# A nanobody against a Chloroflexota STAS domain

## The starting interface

The target is a STAS domain-containing protein from a Chloroflexota bacterium, and the binder is a nanobody. All structures and binding changes here come from computation on predicted interfaces, not from measurement.

Target sequence: MSNTLFLNATTPESMKVISQLDEQGHKSRIANSLQAAIRALEEHVPDLVVIDASLEFSSTTALIYIRNMFSGEIAAYGEKISAATRQLLVHLGVTVILRSISEIASLLLSRSSAHALKGAA

Starting design: QVQLVETGGGLVQAGGSLRLSCVASGGTYTTYWTGWFRQAPGKERDFVAGISGSGRSTYYQDSVKGRFTISRDNAKNTVYLQMNSLKPEDTAVYYCKALLNPPSGNGFVTSVWGRGTLVTVSS

Predicted starting complex, target first:
Amino acid sequence: MSNTLFLNATTPESMKVISQLDEQGHKSRIANSLQAAIRALEEHVPDLVVIDASLEFSSTTALIYIRNMFSGEIAAYGEKISAATRQLLVHLGVTVILRSISEIASLLLSRSSAHALKGAA
Amino acid sequence: QVQLVETGGGLVQAGGSLRLSCVASGGTYTTYWTGWFRQAPGKERDFVAGISGSGRSTYYQDSVKGRFTISRDNAKNTVYLQMNSLKPEDTAVYYCKALLNPPSGNGFVTSVWGRGTLVTVSS
Repeated sequence: MSNTLFLNATTPESMKVISQLDEQGHKSRIANSLQAAIRALEEHVPDLVVIDASLEFSSTTALIYIRNMFSGEIAAYGEKISAATRQLLVHLGVTVILRSISEIASLLLSRSSAHALKGAA
Repeated sequence: QVQLVETGGGLVQAGGSLRLSCVASGGTYTTYWTGWFRQAPGKERDFVAGISGSGRSTYYQDSVKGRFTISRDNAKNTVYLQMNSLKPEDTAVYYCKALLNPPSGNGFVTSVWGRGTLVTVSS
């Protein structure tokens, strides 16, 4: 069972996705500000941080701050991520950059199936 | 311990209206989101409409857009689904689901379902 910290997951689509992940046994946290994200990271280290790279919350300073406190996997999504933002994400070691939070959910659900198969082997 | 109770279901003729209520009780928590779902016999439970905890953000399945309205009254801990221009294909058990931030859960989202209320739309 994985846990994910979602940053700025405030849209109706994101809530529908988080509800879908919940039905499949994924644990989620939501932080709607940098301060809330810092507190969440201090309280419990997630397996994954998910960032909406299309929002102002995802400013260069905020991304660097989060990477400095969290060494684990970061995934990002956004329809129109600028080249500068994409280069920053890559330099910060973001391994997954997708177009939508629904695509992030599909990835997470696919990983859960693969992990369960490995555990059963 | 949070509980959700749906009310307002019943039998109605096609073209009619019903208003469903989802009342939350028990414990302290912040509501991130409440959604209405429906399940017709032999079918999977399908999303219908959702609303943010503040009430400022709503979302609808395409088949109900323009006919159904979701709203909330936070003073009463109640989410409403106003269903107008009802069709026989709207016949289902309607469930509400809430995504919550309980104070003792390290910020983890917790979910709760209601027990459902039956809506039957006759031709």

Residues are numbered sequentially along each chain, not by an antibody scheme.

The nanobody lies across a target helix and a neighbouring strand. On the helix, binder Trp33 (CDR1), Phe47 (framework), Ser57 and Tyr59 (CDR2) and Leu99 (CDR3) cover the stretch from Pro12 to Ser19. In CDR3, Lys97 forms salt bridges with target Asp22 and Glu23, and Ser111 hydrogen-bonds to Asp22. On the strand, binder Val109 pairs backbones with Ser28, Tyr32 rests on Ile30, and Phe108 lies against Lys27 and Arg29.

Each trial mutates the working design, the best so far, and is compared with it.

## CDR3 and CDR1

In trial 1, the binder bearing G105D is predicted to stick to the target worse than the working design. Binder Gly105 has no steady contact, and the aspartate variant has no reliable pose. Lost loop flexibility is possible, but the contacts offer no explanation.

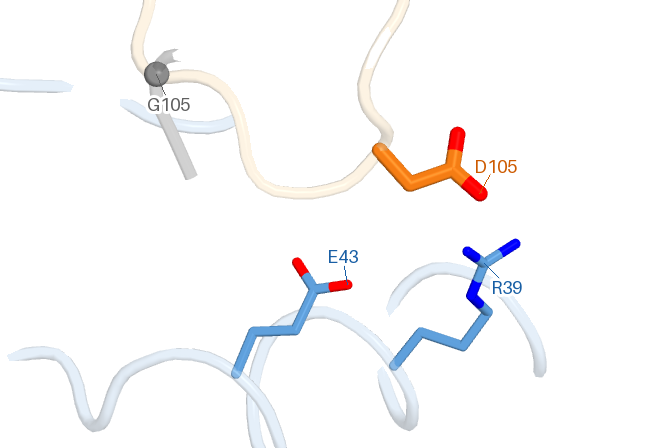
G105D laid onto the earlier pose near target Arg39 and Glu43, with the old side chain gray, the new one orange and target residues blue. These views use one predicted model apiece and draw its polar contacts as dashes; some don't hold up in repeat predictions, and the text doesn't count them.

Swap in N106Q and F108L for trial 2, and the nanobody ends up a weaker predicted binder. The pose shifts, and Gln106, like the asparagine before it, only grazes the target. Leu108 keeps target Arg29 and gains Ala31, but loses the phenylalanine's contacts with Asn3, Lys27 and His44.

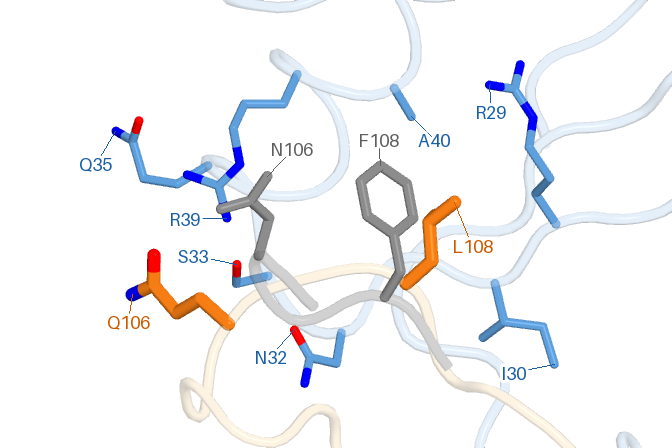
N106Q and F108L near target Arg29, Asn32 and Arg39, with the old binder laid onto the new pose.

Introducing W33Y and F108H in trial 3 sharply lowers predicted binding. Trp33 covers target Met15 and Ser19, and Phe108 covers the strand. With smaller or more polar rings in both places, no dependable pose emerges, and either could be responsible.

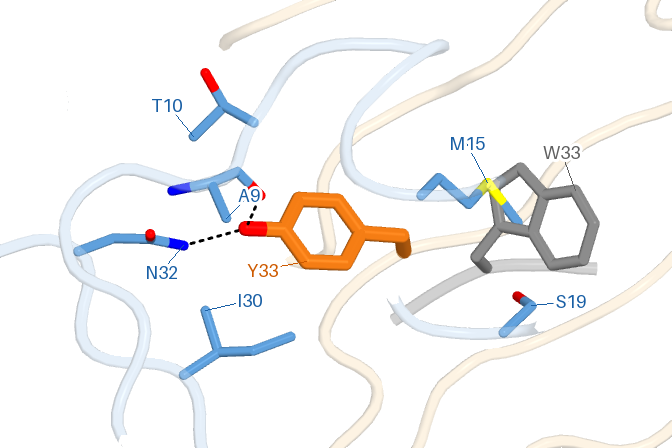
W33Y near target Met15, Ser19 and Ile30.

In trial 4, L99V and G107F within CDR3 strongly disfavor modelled binding, leaving the pose uncertain. Valine may fall short of target Ile18 and Ser19, which leucine touches. Phenylalanine adds bulk where glycine just brushes Ser28 and Arg29.

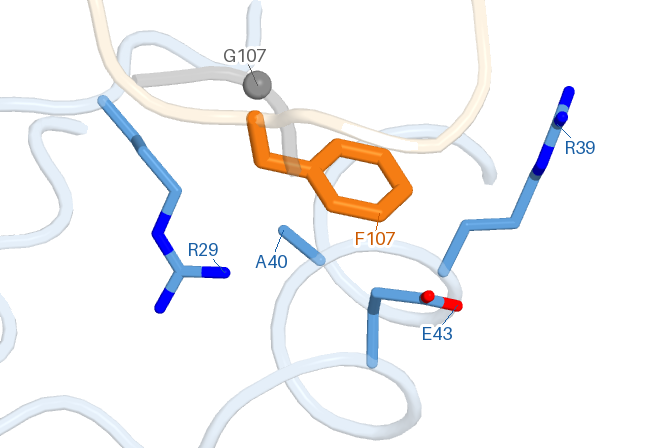
G107F near target Arg29, Arg39 and Glu43.

The Y32I, W33V variant of trial 5 is predicted to engage the target far less strongly than the working design. Small branched side chains replace the CDR1 rings that rest on target Ile30, Met15 and Ser19, and the binder cannot be placed with confidence.

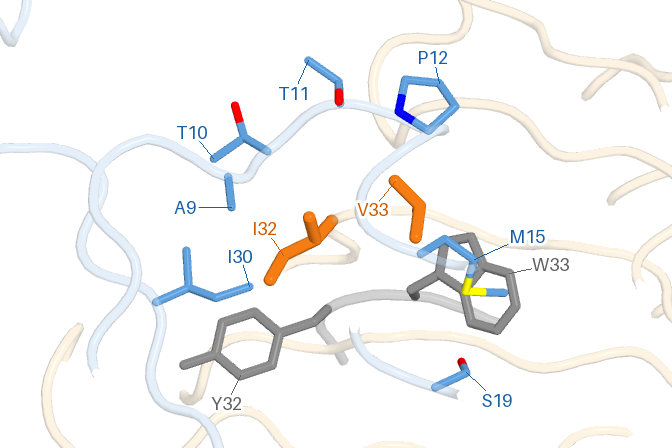
Y32I and W33V near target Pro12, Met15 and Ile30.

In the Y32I, W33I variant of trial 6, the predicted interaction is roughly preserved. In a shifted pose, Ile32 touches target Thr10 and Ile30, and Ile33 touches Thr11, Pro12 and Met15. Only position 33 differs from trial 5, so isoleucine's extra carbon seems to supply needed packing. The starting sequence remains the working design.

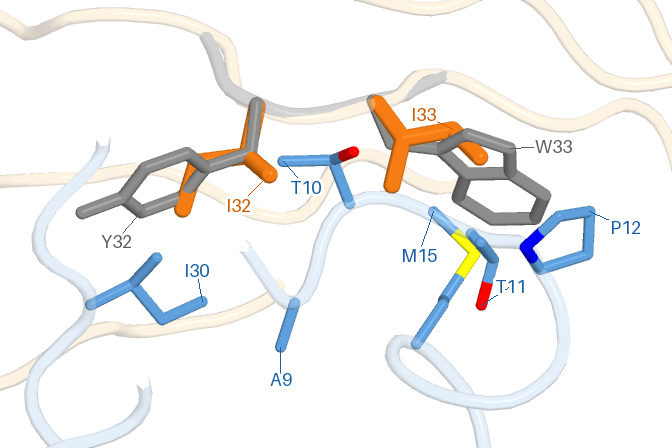
Y32I and W33I near target Thr10, Pro12, Met15 and Ile30, with the old binder laid onto the new pose.

## CDR3 and CDR2

In trial 7, the binder bearing G105D and N106Y is predicted to stick better than the working design. Where Asn106 scarcely reaches the target, Tyr106 lies along a second helix, against Ala36, Arg39, Ala40 and Glu43. Asp105 makes only glancing contact and was unfavorable alone, so the tyrosine's broad ring probably makes the difference. Both mutations are carried forward.

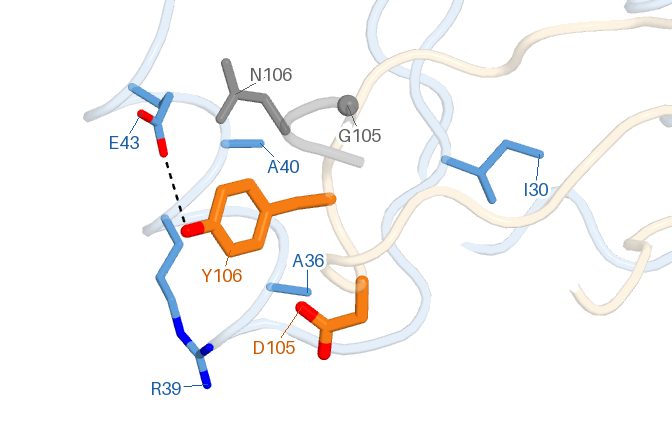
G105D and N106Y near target Ala36, Arg39, Ala40 and Glu43, with the old binder laid onto the new pose.

Swap in S57G for trial 8, and the result is a stronger predicted binder. Serine sits against target Pro12, which glycine hardly touches, so added contact is not the reason. CDR2 may benefit from extra room or backbone freedom. Gly57 joins the working design.

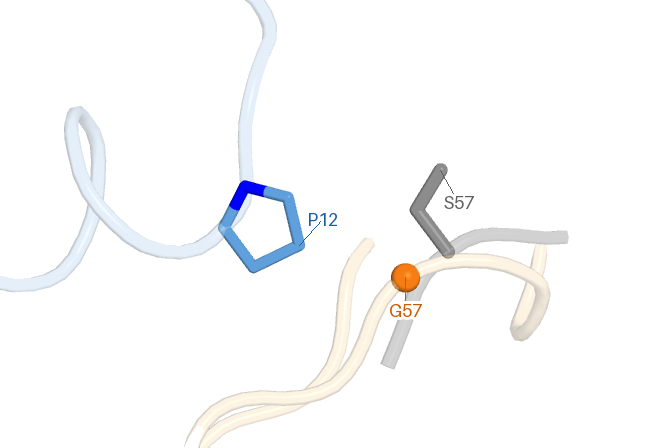
S57G beside target Pro12.

Introducing G57T and S111T in trial 9 greatly lowers predicted binding, and no reliable pose is found. Threonine at 57 puts bulk back beside target Pro12. At 111 it keeps a hydroxyl, but its methyl group could disturb the hydrogen bond to target Asp22.

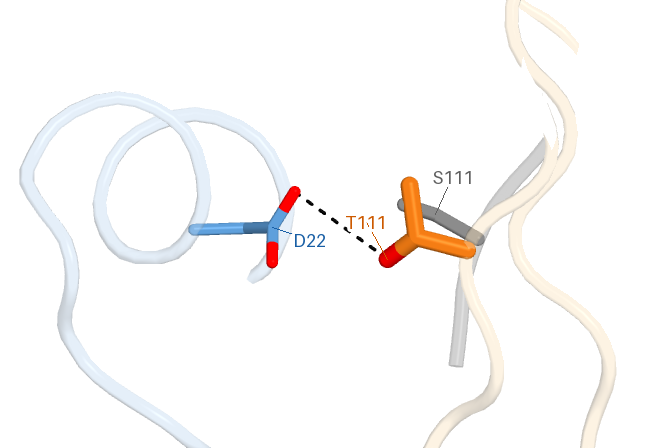
S111T beside target Asp22.

In trial 10, Y106R and G107S within CDR3 heavily disfavor computed binding and leave the pose unresolved. Arginine removes the ring from the second helix and could bring like charge near target Arg39. Serine may restrict the backbone where glycine skims the strand.

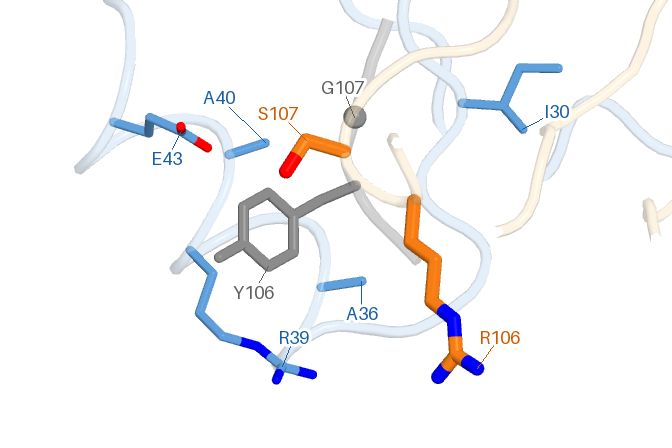
Y106R and G107S laid onto the earlier pose near target Ile30, Arg39 and Glu43.

## CDR3 along the target's strand and helices

The F108Y variant of trial 11 is predicted to engage the target about as strongly as the working design. The ring still rests on target Asn3, Lys27 and Arg29, and Tyr108 adds hydrogen bonds to Asn3 and His44. These may only repay the cost of taking its hydroxyl out of water. Phe108 stays.

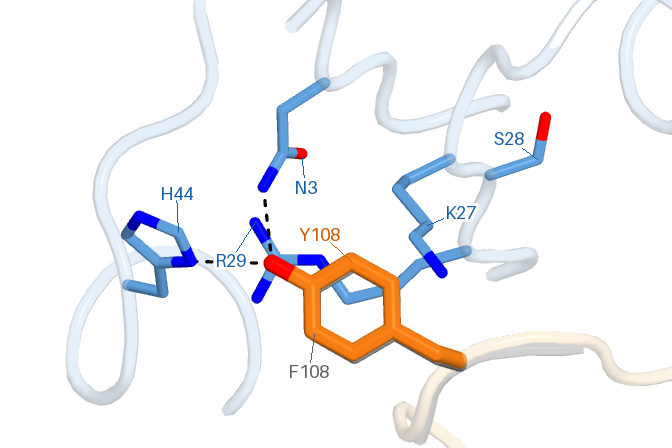
F108Y near target Asn3, Lys27, Arg29 and His44.

In the Y59F, L99D variant of trial 12, the predicted interaction is severely weakened, with no trustworthy pose. Phe59 keeps the ring that covers target Pro12, Glu13 and Lys16. Asp99 is the likelier culprit, though untested alone, since it puts a charge where leucine meets target Met15, Ile18 and Ser19.

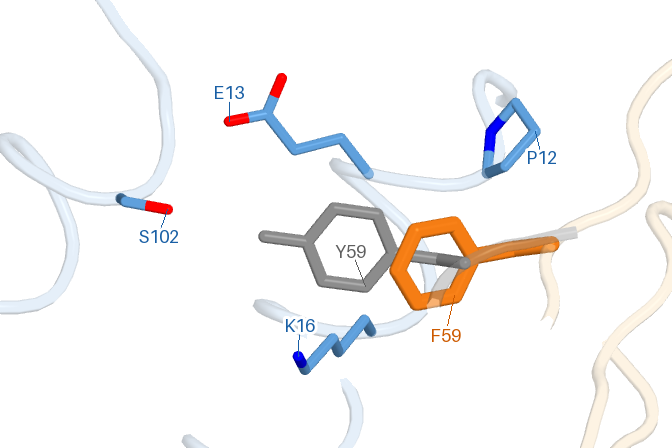
Y59F near target Pro12, Glu13 and Lys16.

In trial 13, the binder bearing K97R and Y106I is predicted to stick far worse, and its placement is uncertain. Arginine keeps the charge but may not fit lysine's bonds to target Ser19, Asp22 and Glu23. Isoleucine offers the second helix less surface than tyrosine.

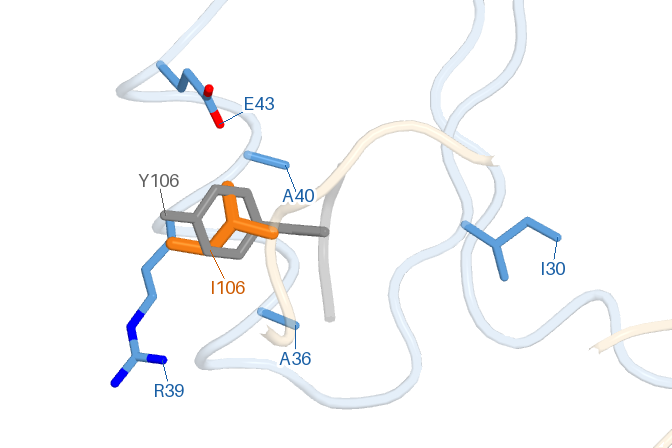
Y106I near target Ala36, Arg39, Ala40 and Glu43.

Swap in K97Q and G107Y for trial 14, and predicted binding ends up much like the working design's. Gln97 gives up the salt bridges but hydrogen-bonds to target Ser19 and Asp22. Tyr107 packs against target Ile30 and pairs with its backbone, while binder residues 106 and 108 lose some contact. Gains and losses may cancel, and neither mutation is kept.

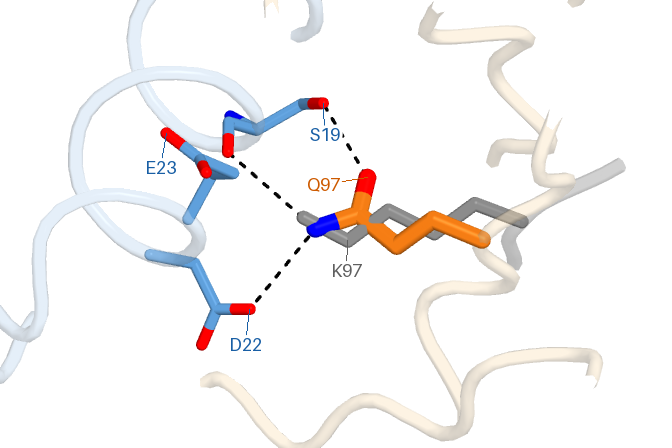
K97Q near target Ser19, Asp22 and Glu23.

Introducing L99M and F108Y in trial 15 raises predicted binding. Met99 trades leucine's contacts with target Met15 and Ile18 for Asp22, keeping Ser19, and Tyr108 hydrogen-bonds to target Asn3. Binder Tyr32 now reaches Ile18 and the Ala9 backbone, and Pro102 meets Ile30. F108Y alone was neutral, so methionine makes the difference, at least alongside Tyr108, perhaps because its flexible chain lets neighbours settle. Both are carried forward.

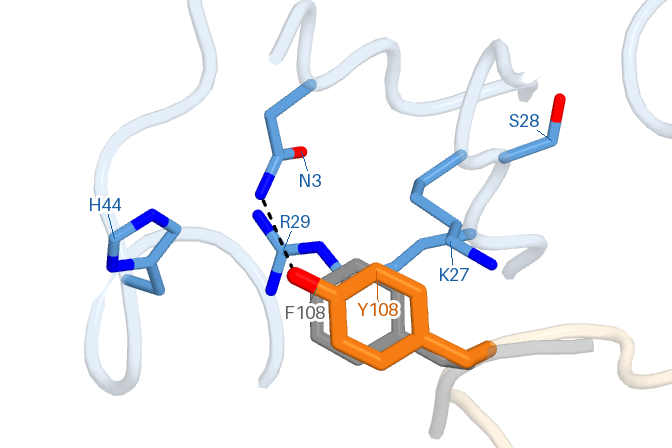
F108Y near target Asn3, Lys27 and Arg29.

## The aromatic side chains of CDR1 and CDR3

In trial 16, W33L and Y106L within the binding loops disfavor predicted binding. The pose shifts, and Leu33 keeps target Pro12 and Met15 but trades Lys16 for Thr10 and Thr11. Leu106 touches only target Gln35, losing tyrosine's packing from Ala36 to Glu43 and its hydrogen bond to Glu43.

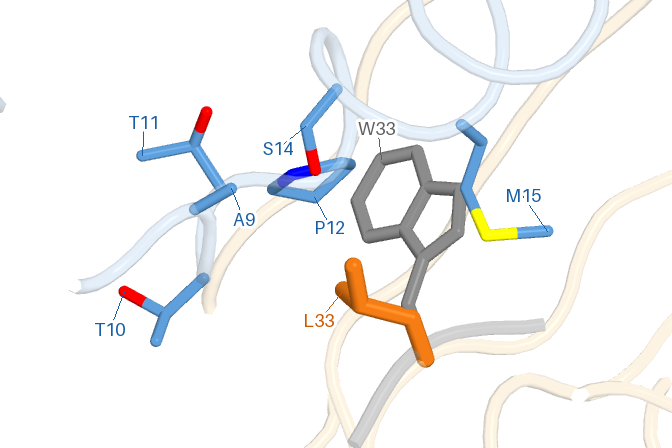
W33L near target Thr10, Pro12 and Met15, with the old binder laid onto the new pose.

The Y108H variant of trial 17 is predicted to engage the target far less strongly than the working design. Histidine keeps target Arg29 but loses Lys27 and the hydrogen bond to Asn3. Its smaller, more polar ring apparently cannot span a site that accepts phenylalanine or tyrosine.

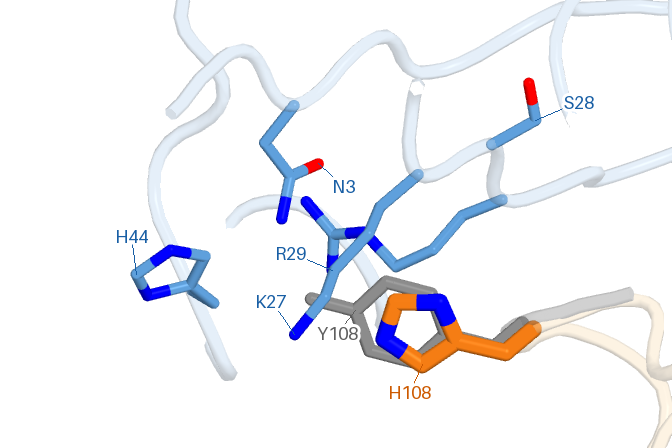
Y108H near target Asn3, Lys27 and Arg29.

## What the target asks of a binder

The best design is that of trial 15, carrying S57G, L99M, G105D, N106Y and F108Y. Its interface is confidently modelled, and its predicted binding is far better than the starting design's.

Final design: QVQLVETGGGLVQAGGSLRLSCVASGGTYTTYWTGWFRQAPGKERDFVAGISGSGRGTYYQDSVKGRFTISRDNAKNTVYLQMNSLKPEDTAVYYCKAMLNPPSDYGYVTSVWGRGTLVTVSS

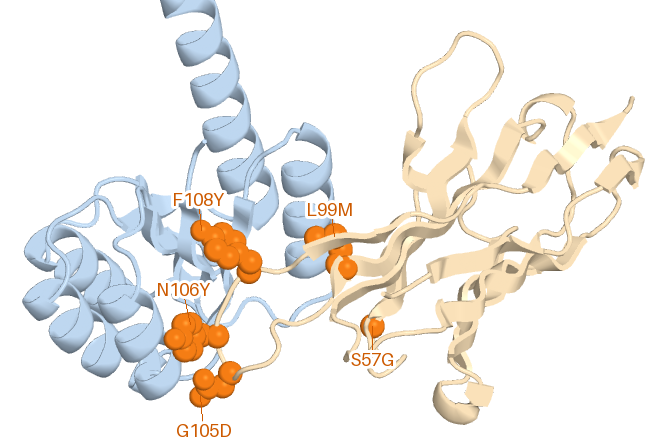
The final complex, with the target pale blue, the binder pale orange and side chains that differ from the start as orange spheres.

The predictions favor broad aromatic rings in CDR3: tyrosine at 106 on the target's second helix, and tyrosine or phenylalanine at 108 over Lys27 and Arg29. In the final model, binder Gly107 and Val109 pair backbones with the target strand, and Asp105 forms a salt bridge with target Arg39, though that aspartate is favorable only in company with Tyr106.

On the first helix, the predictions favor sizeable hydrophobic side chains at binder positions 32 and 33, methionine at 99, and glycine at 57. Lys97 and Ser111 supply polar partners for target Asp22 and Glu23, although glutamine at 97 is tolerated alongside Tyr107.

The clearest things to avoid are histidine at 108 and, alongside Ile32, valine at 33. Replacing Tyr106 and putting valine or aspartate at 99 also look unfavorable, but that evidence comes only from paired mutations.